The target is the oligo-beta-mannoside-specific phosphotransferase enzyme IIB component.

Target sequence: MKKLLICCLFGETAGILAKRMQKIADAQDLDLLISAVGIENYPSVAPAYDCVLVAPHIQYKINEFTHALNHHQEIAVIESLPYASFDGEKVLKFAIAHMPQSLF

Starting minibinder sequence: MSDETALLAMEAQLSVAEAILNNIDGWSKDQKEGSKLLMKEIAHDVIGAFESYLADFPENGDIREQYKLLKAALAKKDKYKIAEVFENMVEILQ

Predicted complex (target, then binder):
């Protein structure tokens, strides 16, 4: 099972997106767990995940978010339009493209 | 926060606001519900970015005016005025 984390300011909008993505992943029989967190809890939660997606409105904190990760964890910023429209399919495809293929 | 970091924060937040403002009319009810919550998140974060920038550049009257307008719009929960401030900020930062 691979673990994907979406981070936004409070965890709320990332939570909505994560739920939409999880439904799509389950329908495709992907062995993927998708969770959400706010910036306050990010440092304690992030080390447990294989890939981190950062919400576009907090991307200016990318260096801070990266420092909480180890070398084998992936991190990327979600594009503004897919995030703002809560496009679970497009964000899920984006996330998979940023994960090592050996994880699947 | 450096002036470069404050500008990057504003640009990131305004990019999302612009995506909402340019596309929201075509979105479903559930997308509109989510985008309202997202707009509140970025407005909250933008206040911090304005304050950081103005501490270092108090002479920027255009940014200071938008800061005052945003604070007033947030207090009134006026989504149209919030959207207007974000549109003005996109223009100022170009």
């Amino acid at each position: 099972m691979k673990k994907l984390l979406i981070c936004c300011l409070f965890g709320e909008t990332a939570g909505i997106l994560a739920k939409r993505m999880q439904k799509i992943a389950d329908a495709q029989d992907l062995d993927l767990l998708i969770s959400a967190v706010g910036i306050e809890n990010y440092p304690s939660v992030a080390p447990a995940y294989d890939c981190v997606l950062v919400a576009p409105h907090i991307q200016y904190k990318i260096n801070e978010f990266t420092h909480a990760l180890n070398h084998h964890q992936e991190i990327a910023v979600i594009e503004s339009l897919p995030y703002a429209s809560f496009d679970g399919e497009k964000v899920l495809k984006f996330a998979i493209a940023h994960m090592p293929q050996s994880l699947f | 926060m450096s002036d470069e970091t404050a500008l990057l924060a504003m640009e990131a937040q305004l990019s999302v606001a612009e995506a909402i403002l340019n596309n929201i009319d075509g979105w479903s009810k559930d997308q509109k519900e989510g985008s309202k919550l997202l707009m509140k998140e970025i407005a909250h974060d933008v206040i911090g970015a304005f304050e950081s920038y103005l501490a270092d550049f108090p002479e920027n009257g255009d940014i200071r005016e938008q800061y005052k307008l945003l604070k007033a719009a947030l207090a009134k929960k006026d989504k149209y005025k919030i959207a207007e401030v974000f549109e003005n900020m996109v223009e100022i930062l170009q």

All structures and binding outcomes described here were predicted by computation, and none was measured in an experiment.

The first step, Trp27Gln in a loop of the binder, ranked far lower than the starting design. The tryptophan had rested against the target's Ala84 and Ser85, and with glutamine the binder could not be placed on the target with confidence. A flexible polar side chain was probably a poor substitute for the broad indole ring. The starting design remained the running best.

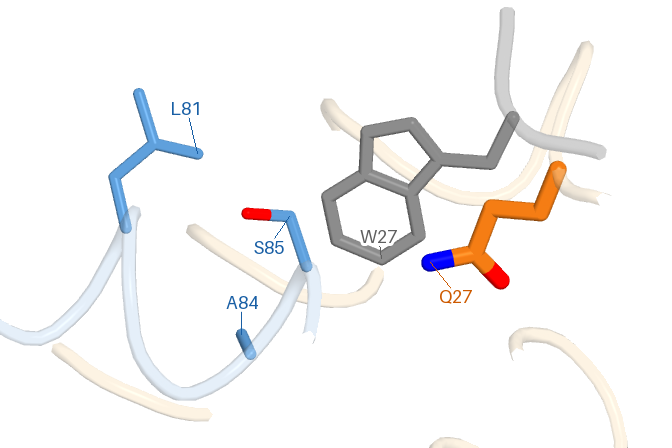
Trp27Gln, with the old side chain in gray, the new one in orange, and target residues Leu81, Ala84 and Ser85 in blue. Here and below, any dashes link polar atoms that lie close in one sampled model; the description keeps to bonds found in a majority of the models.

Val16Trp, in the binder's helix 1, was predicted to be strongly deleterious and was dropped. Valine had sat against Pro56 and His57 in a target loop, whereas the mutant gave no reliable model of the complex. The likely reason was that a space suited to a small branched side chain could not hold an indole.

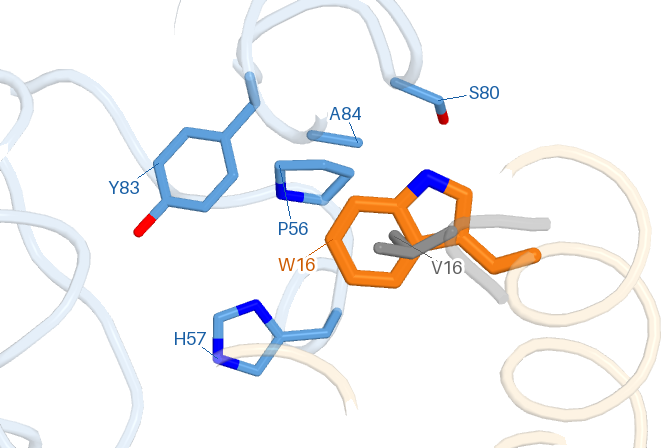
Val16Trp beside target residues Pro56, His57, Ser80, Tyr83 and Ala84.

With His44Tyr in helix 2, predicted binding was stronger, and the mutant became the running best. Both side chains lay against the target's Phe10, but the larger tyrosine ring may have been the better aromatic partner. The binder's nearby Glu41 also gained contact with target Cys8 and hydrogen bonds to the backbone of Leu9 and Phe10, so some of the benefit may have been indirect.

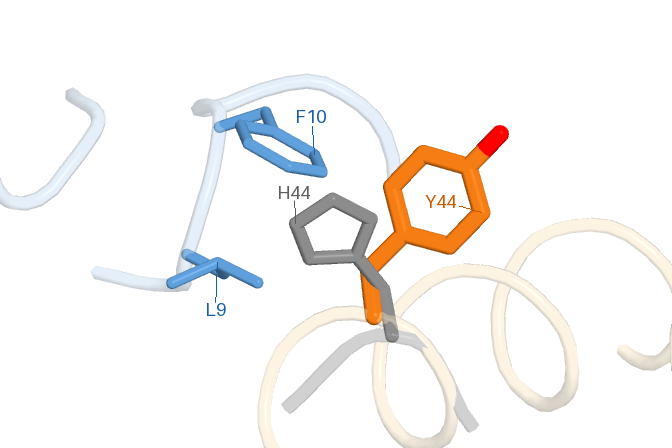
His44Tyr with the target's Leu9 and Phe10.

The next step, Gln31Tyr in helix 2, was predicted to destabilize the complex severely and was not kept. Glutamine had formed a hydrogen bond to the backbone of target Ser85, and the tyrosine variant had no dependable placement. A rigid ring, with its hydroxyl held farther out, presumably could not reproduce the geometry of the amide.

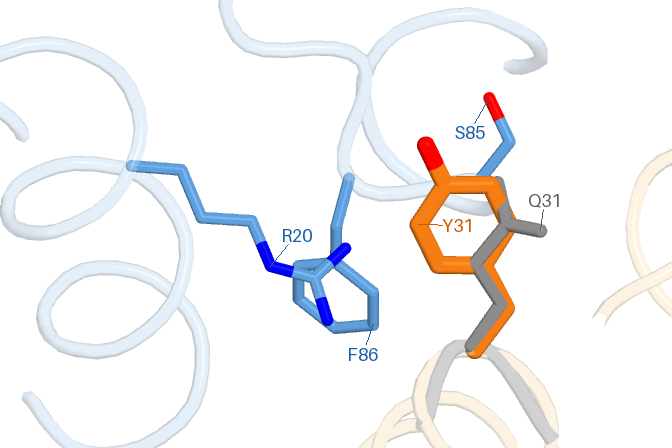
Gln31Tyr near target residues Arg20, Ser85 and Phe86.

Asn23Gln, in helix 1, ranked lower than the running best, so asparagine stayed. Either amide touched the target's Leu81, and the mutant even added a contact between binder Leu38 and target His57. The contacts therefore did not explain why an extra methylene was unfavorable.

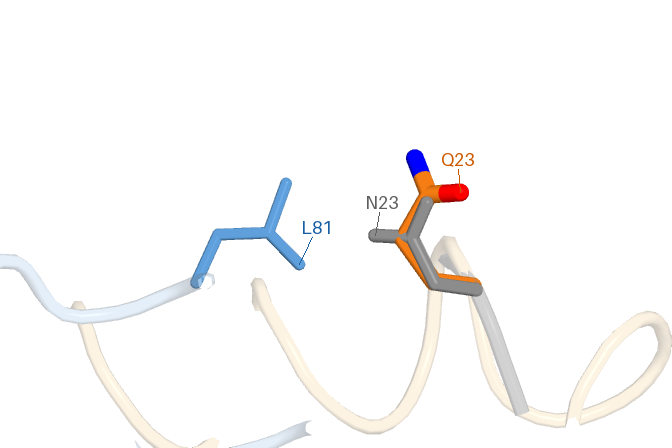
Asn23Gln and the target's Leu81.

Asp30Glu, in helix 2, was predicted to be neutral and left the running best unchanged. Aspartate only grazed the target's Arg20, as did glutamate. A longer acidic side chain can sometimes reach an arginine and form a salt bridge, but here the added length produced no firmer contact.

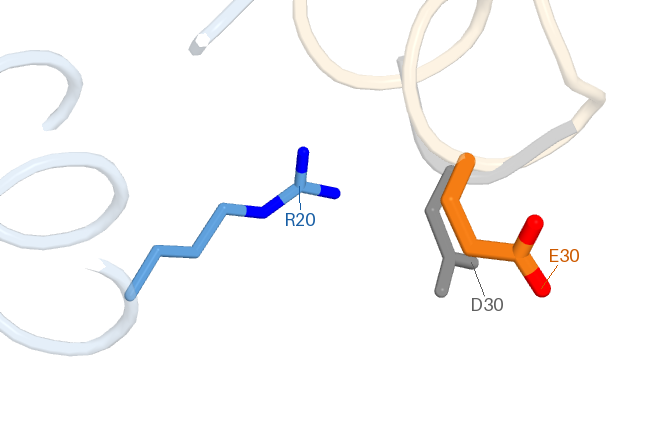
Asp30Glu and the target's Arg20.

Leu37Arg, also in helix 2, gave weaker predicted binding and was set aside. Leucine had covered Glu12 and Thr13 on a target helix. Arginine merely brushed the target's Thr13 and Ile16, making no salt bridge with Glu12 despite the opposite charge. The binder gained contacts through Trp27, Asp30 and Ser35, but its Glu41 lost target Cys8 and the hydrogen bond to the Phe10 backbone, and its Tyr44 came away from Phe10. This suggested that leucine helped seat helix 2 against that target loop.

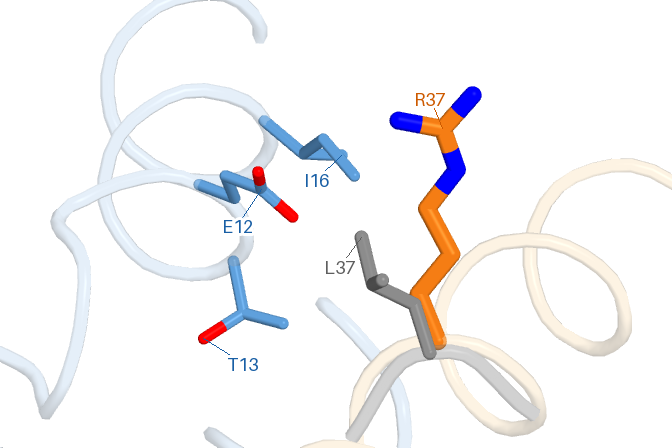
Leu37Arg with target residues Glu12, Thr13 and Ile16.

Met89Ala, in the binder's helix 4, ranked far higher and joined Tyr44 in the running best. Neither residue made lasting contact with the target, and the only change at the interface was that binder Glu41 lost its hydrogen bond to the backbone of target Phe10. These contacts could not account for the gain. Alanine is small and favors helices, so it may have improved the binder's own fold.

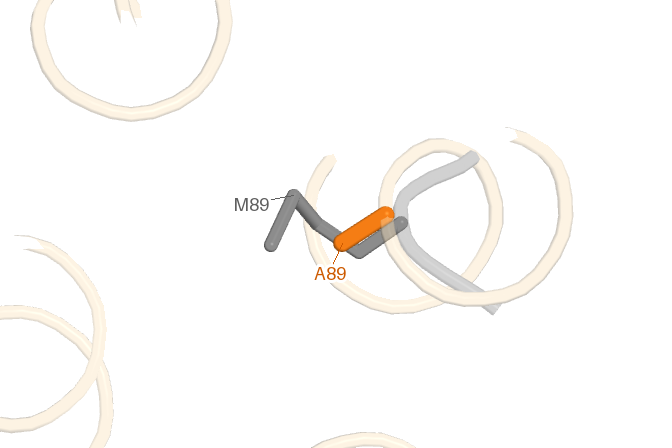
Met89Ala, with no target residue close enough to be drawn.

Back in helix 1, Val16Ile was predicted to be deleterious, and valine was retained. Isoleucine met the same target residues, Pro56 and His57, so no lost partner explained the result. Together with the tryptophan variant, it suggested a snug site where even one more carbon carried a cost.

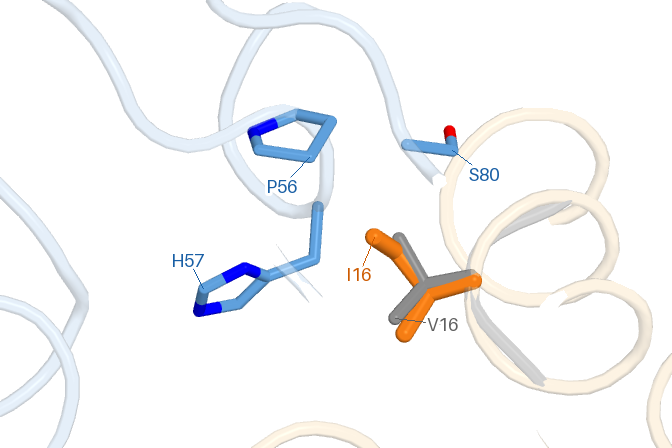
Val16Ile beside the target's Pro56, His57 and Ser80.

Leu37Ser was predicted to destabilize the complex and was not carried forward. Where leucine had fitted closely against target Glu12 and Thr13, the short serine hardly reached them. Both a long charged residue and a small polar one had now ranked below leucine, which implied that nonpolar bulk mattered here. Even polar residues such as glutamate and threonine offer carbon surfaces for it to lean on.

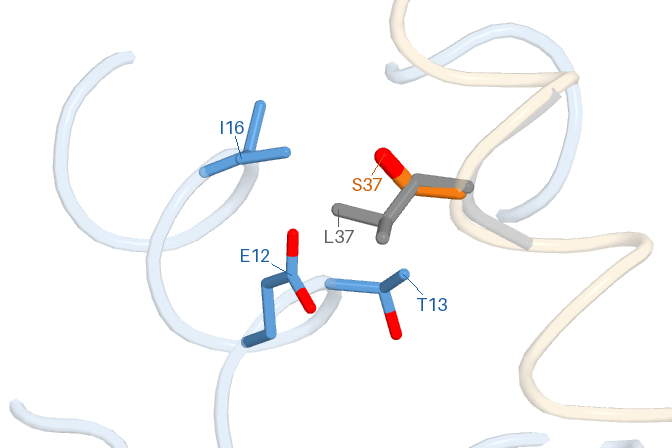
Leu37Ser with target residues Glu12, Thr13 and Ile16.

For Ala12Arg in helix 1, predicted binding was much weaker, and the running best stood. Alanine had nestled against the target's His57 and Gln59. Arginine kept only Gln59, and a new contact between binder Leu8 and target Tyr60 did not compensate. The helix probably approached this loop too closely to accommodate a long, charged side chain.

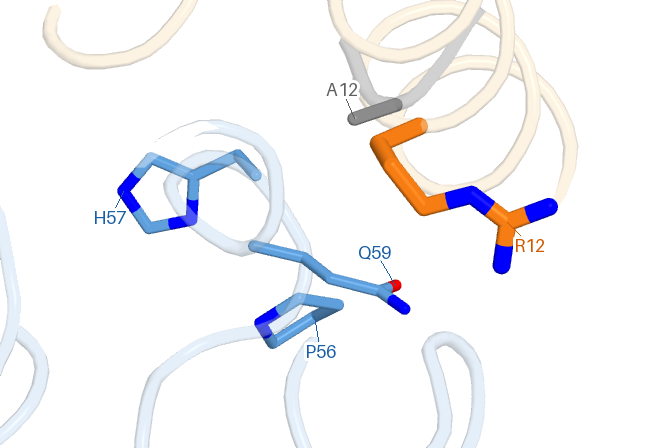
Ala12Arg near the target's Pro56, His57 and Gln59.

The following step, Val16Tyr, ranked far lower and was discarded. Tyrosine kept valine's contacts with target Pro56 and His57, reached Ser80 and Ala84, and formed a hydrogen bond to the Ser80 backbone. The binder's Ile20, Trp27 and Gln31 gained contacts too. However, binder Ala12 lost target His57 and Gln59, and binder Ser15 lost its hydrogen bond to target Ser80. The ring seemed to wedge that part of helix 1 away, illustrating how a residue can add contacts at its neighbors' expense.

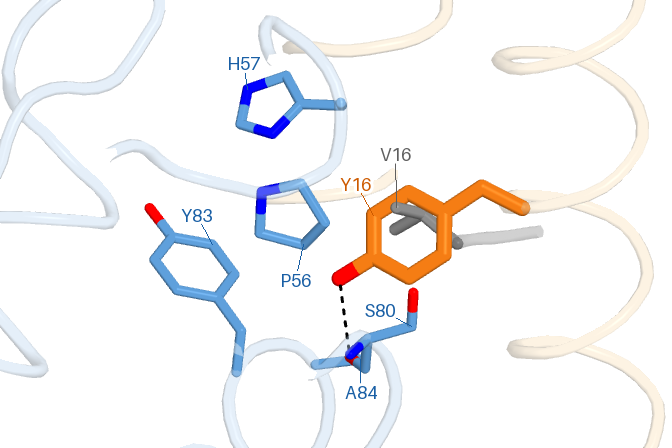
Val16Tyr among target residues Pro56, His57, Ser80, Tyr83 and Ala84.

Tyr44Ala, in helix 2, made predicted binding weaker, so tyrosine stayed. Alanine still touched target Phe10, though a methyl group offers much less surface than a ring. Binder Glu41 also lost its hydrogen bond to the target's Leu9 backbone and its close fit against His57. It gained a bond to the target's Thr13 backbone but lay near the like charge of Glu12. As in the comparison with histidine, tyrosine appeared to help position Glu41.

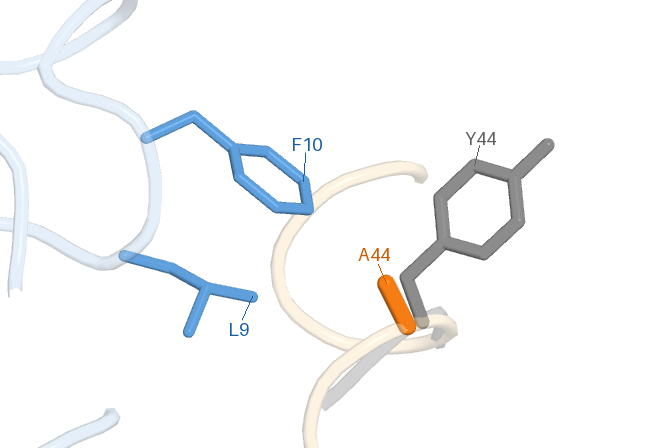
Tyr44Ala with the target's Leu9 and Phe10.

Gln13Asn, in helix 1, was predicted to be beneficial and was added to the running best. Both amides lay against target His57 and formed a hydrogen bond to its backbone, so the contacts alone did not distinguish them. The shorter asparagine may have made the same interaction while giving up less conformational freedom.

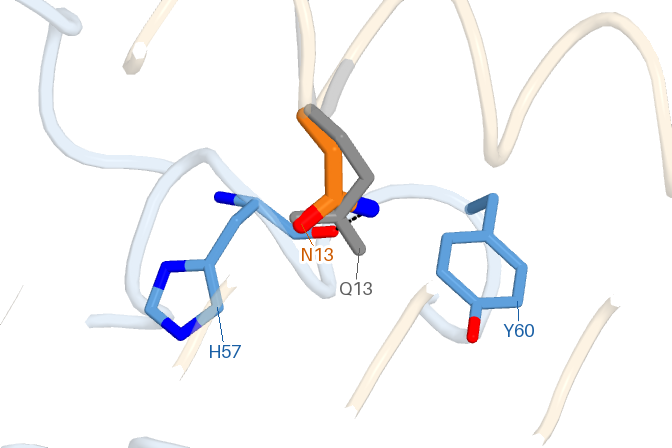
Gln13Asn beside target residues His57 and Tyr60.

Gly48Ser, in helix 2, ranked about level with the running best and was not adopted. Neither glycine nor serine engaged the target consistently, which fitted a position where a small added side chain had little to gain or disturb.

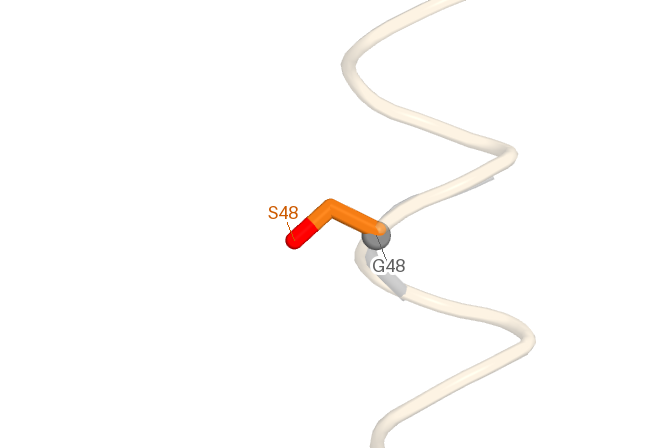
Gly48Ser, with no target residue near enough to be shown.

Ser15Lys, in helix 1, left predicted binding essentially unchanged, and serine was kept. Its hydrogen bond to target Ser80 gave way to a glancing contact from lysine. That bond apparently contributed little, perhaps because water could satisfy the same groups.

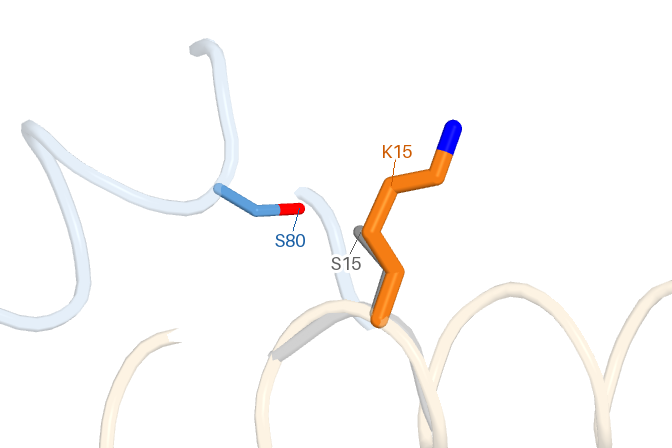
Ser15Lys and the target's Ser80.

The best design overall carried Gln13Asn, His44Tyr and Met89Ala. It ranked far higher than the start, and its interface was predicted with confidence.

Final sequence: MSDETALLAMEANLSVAEAILNNIDGWSKDQKEGSKLLMKEIAYDVIGAFESYLADFPENGDIREQYKLLKAALAKKDKYKIAEVFENAVEILQ

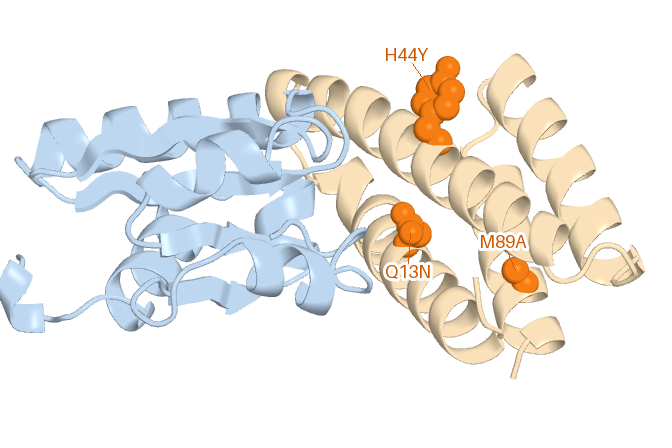
The final complex, with the target in pale blue, the binder in pale orange, and the side chains changed by Gln13Asn, His44Tyr and Met89Ala as orange spheres.

For this target, the predictions favored a binder that brought two helices and their connecting loop against the surfaces around Phe10, His57 and Ser80 to Ser85. Facing the target's loop from Pro56 to Gln59, helix 1 did best with compact side chains: alanine at 12, a short hydrogen-bonding amide at 13 and valine at 16. Asparagine was likewise preferred to glutamine at binder position 23, against target Leu81. The target's Ala84 and Ser85 were best served by the broad ring of binder Trp27, with the amide of Gln31 bonded to the Ser85 backbone.

Along helix 2, the predictions favored nonpolar leucine at 37, against target Glu12 and Thr13, and aromatic tyrosine at 44, against target Phe10. Binder Glu41 formed hydrogen bonds to the target's Thr13, His57 and Leu9 backbone, and binder Asp45 to target Tyr60, although neither position was varied. Away from the interface, alanine was strongly preferred to methionine at binder position 89, while the mutations at 15, 30 and 48 made little difference. The changes to avoid, according to the predictions, were extra bulk at binder positions 12 and 16, arginine or serine at 37, loss of the ring at 27 or 44, and a ring in place of the amide at 31.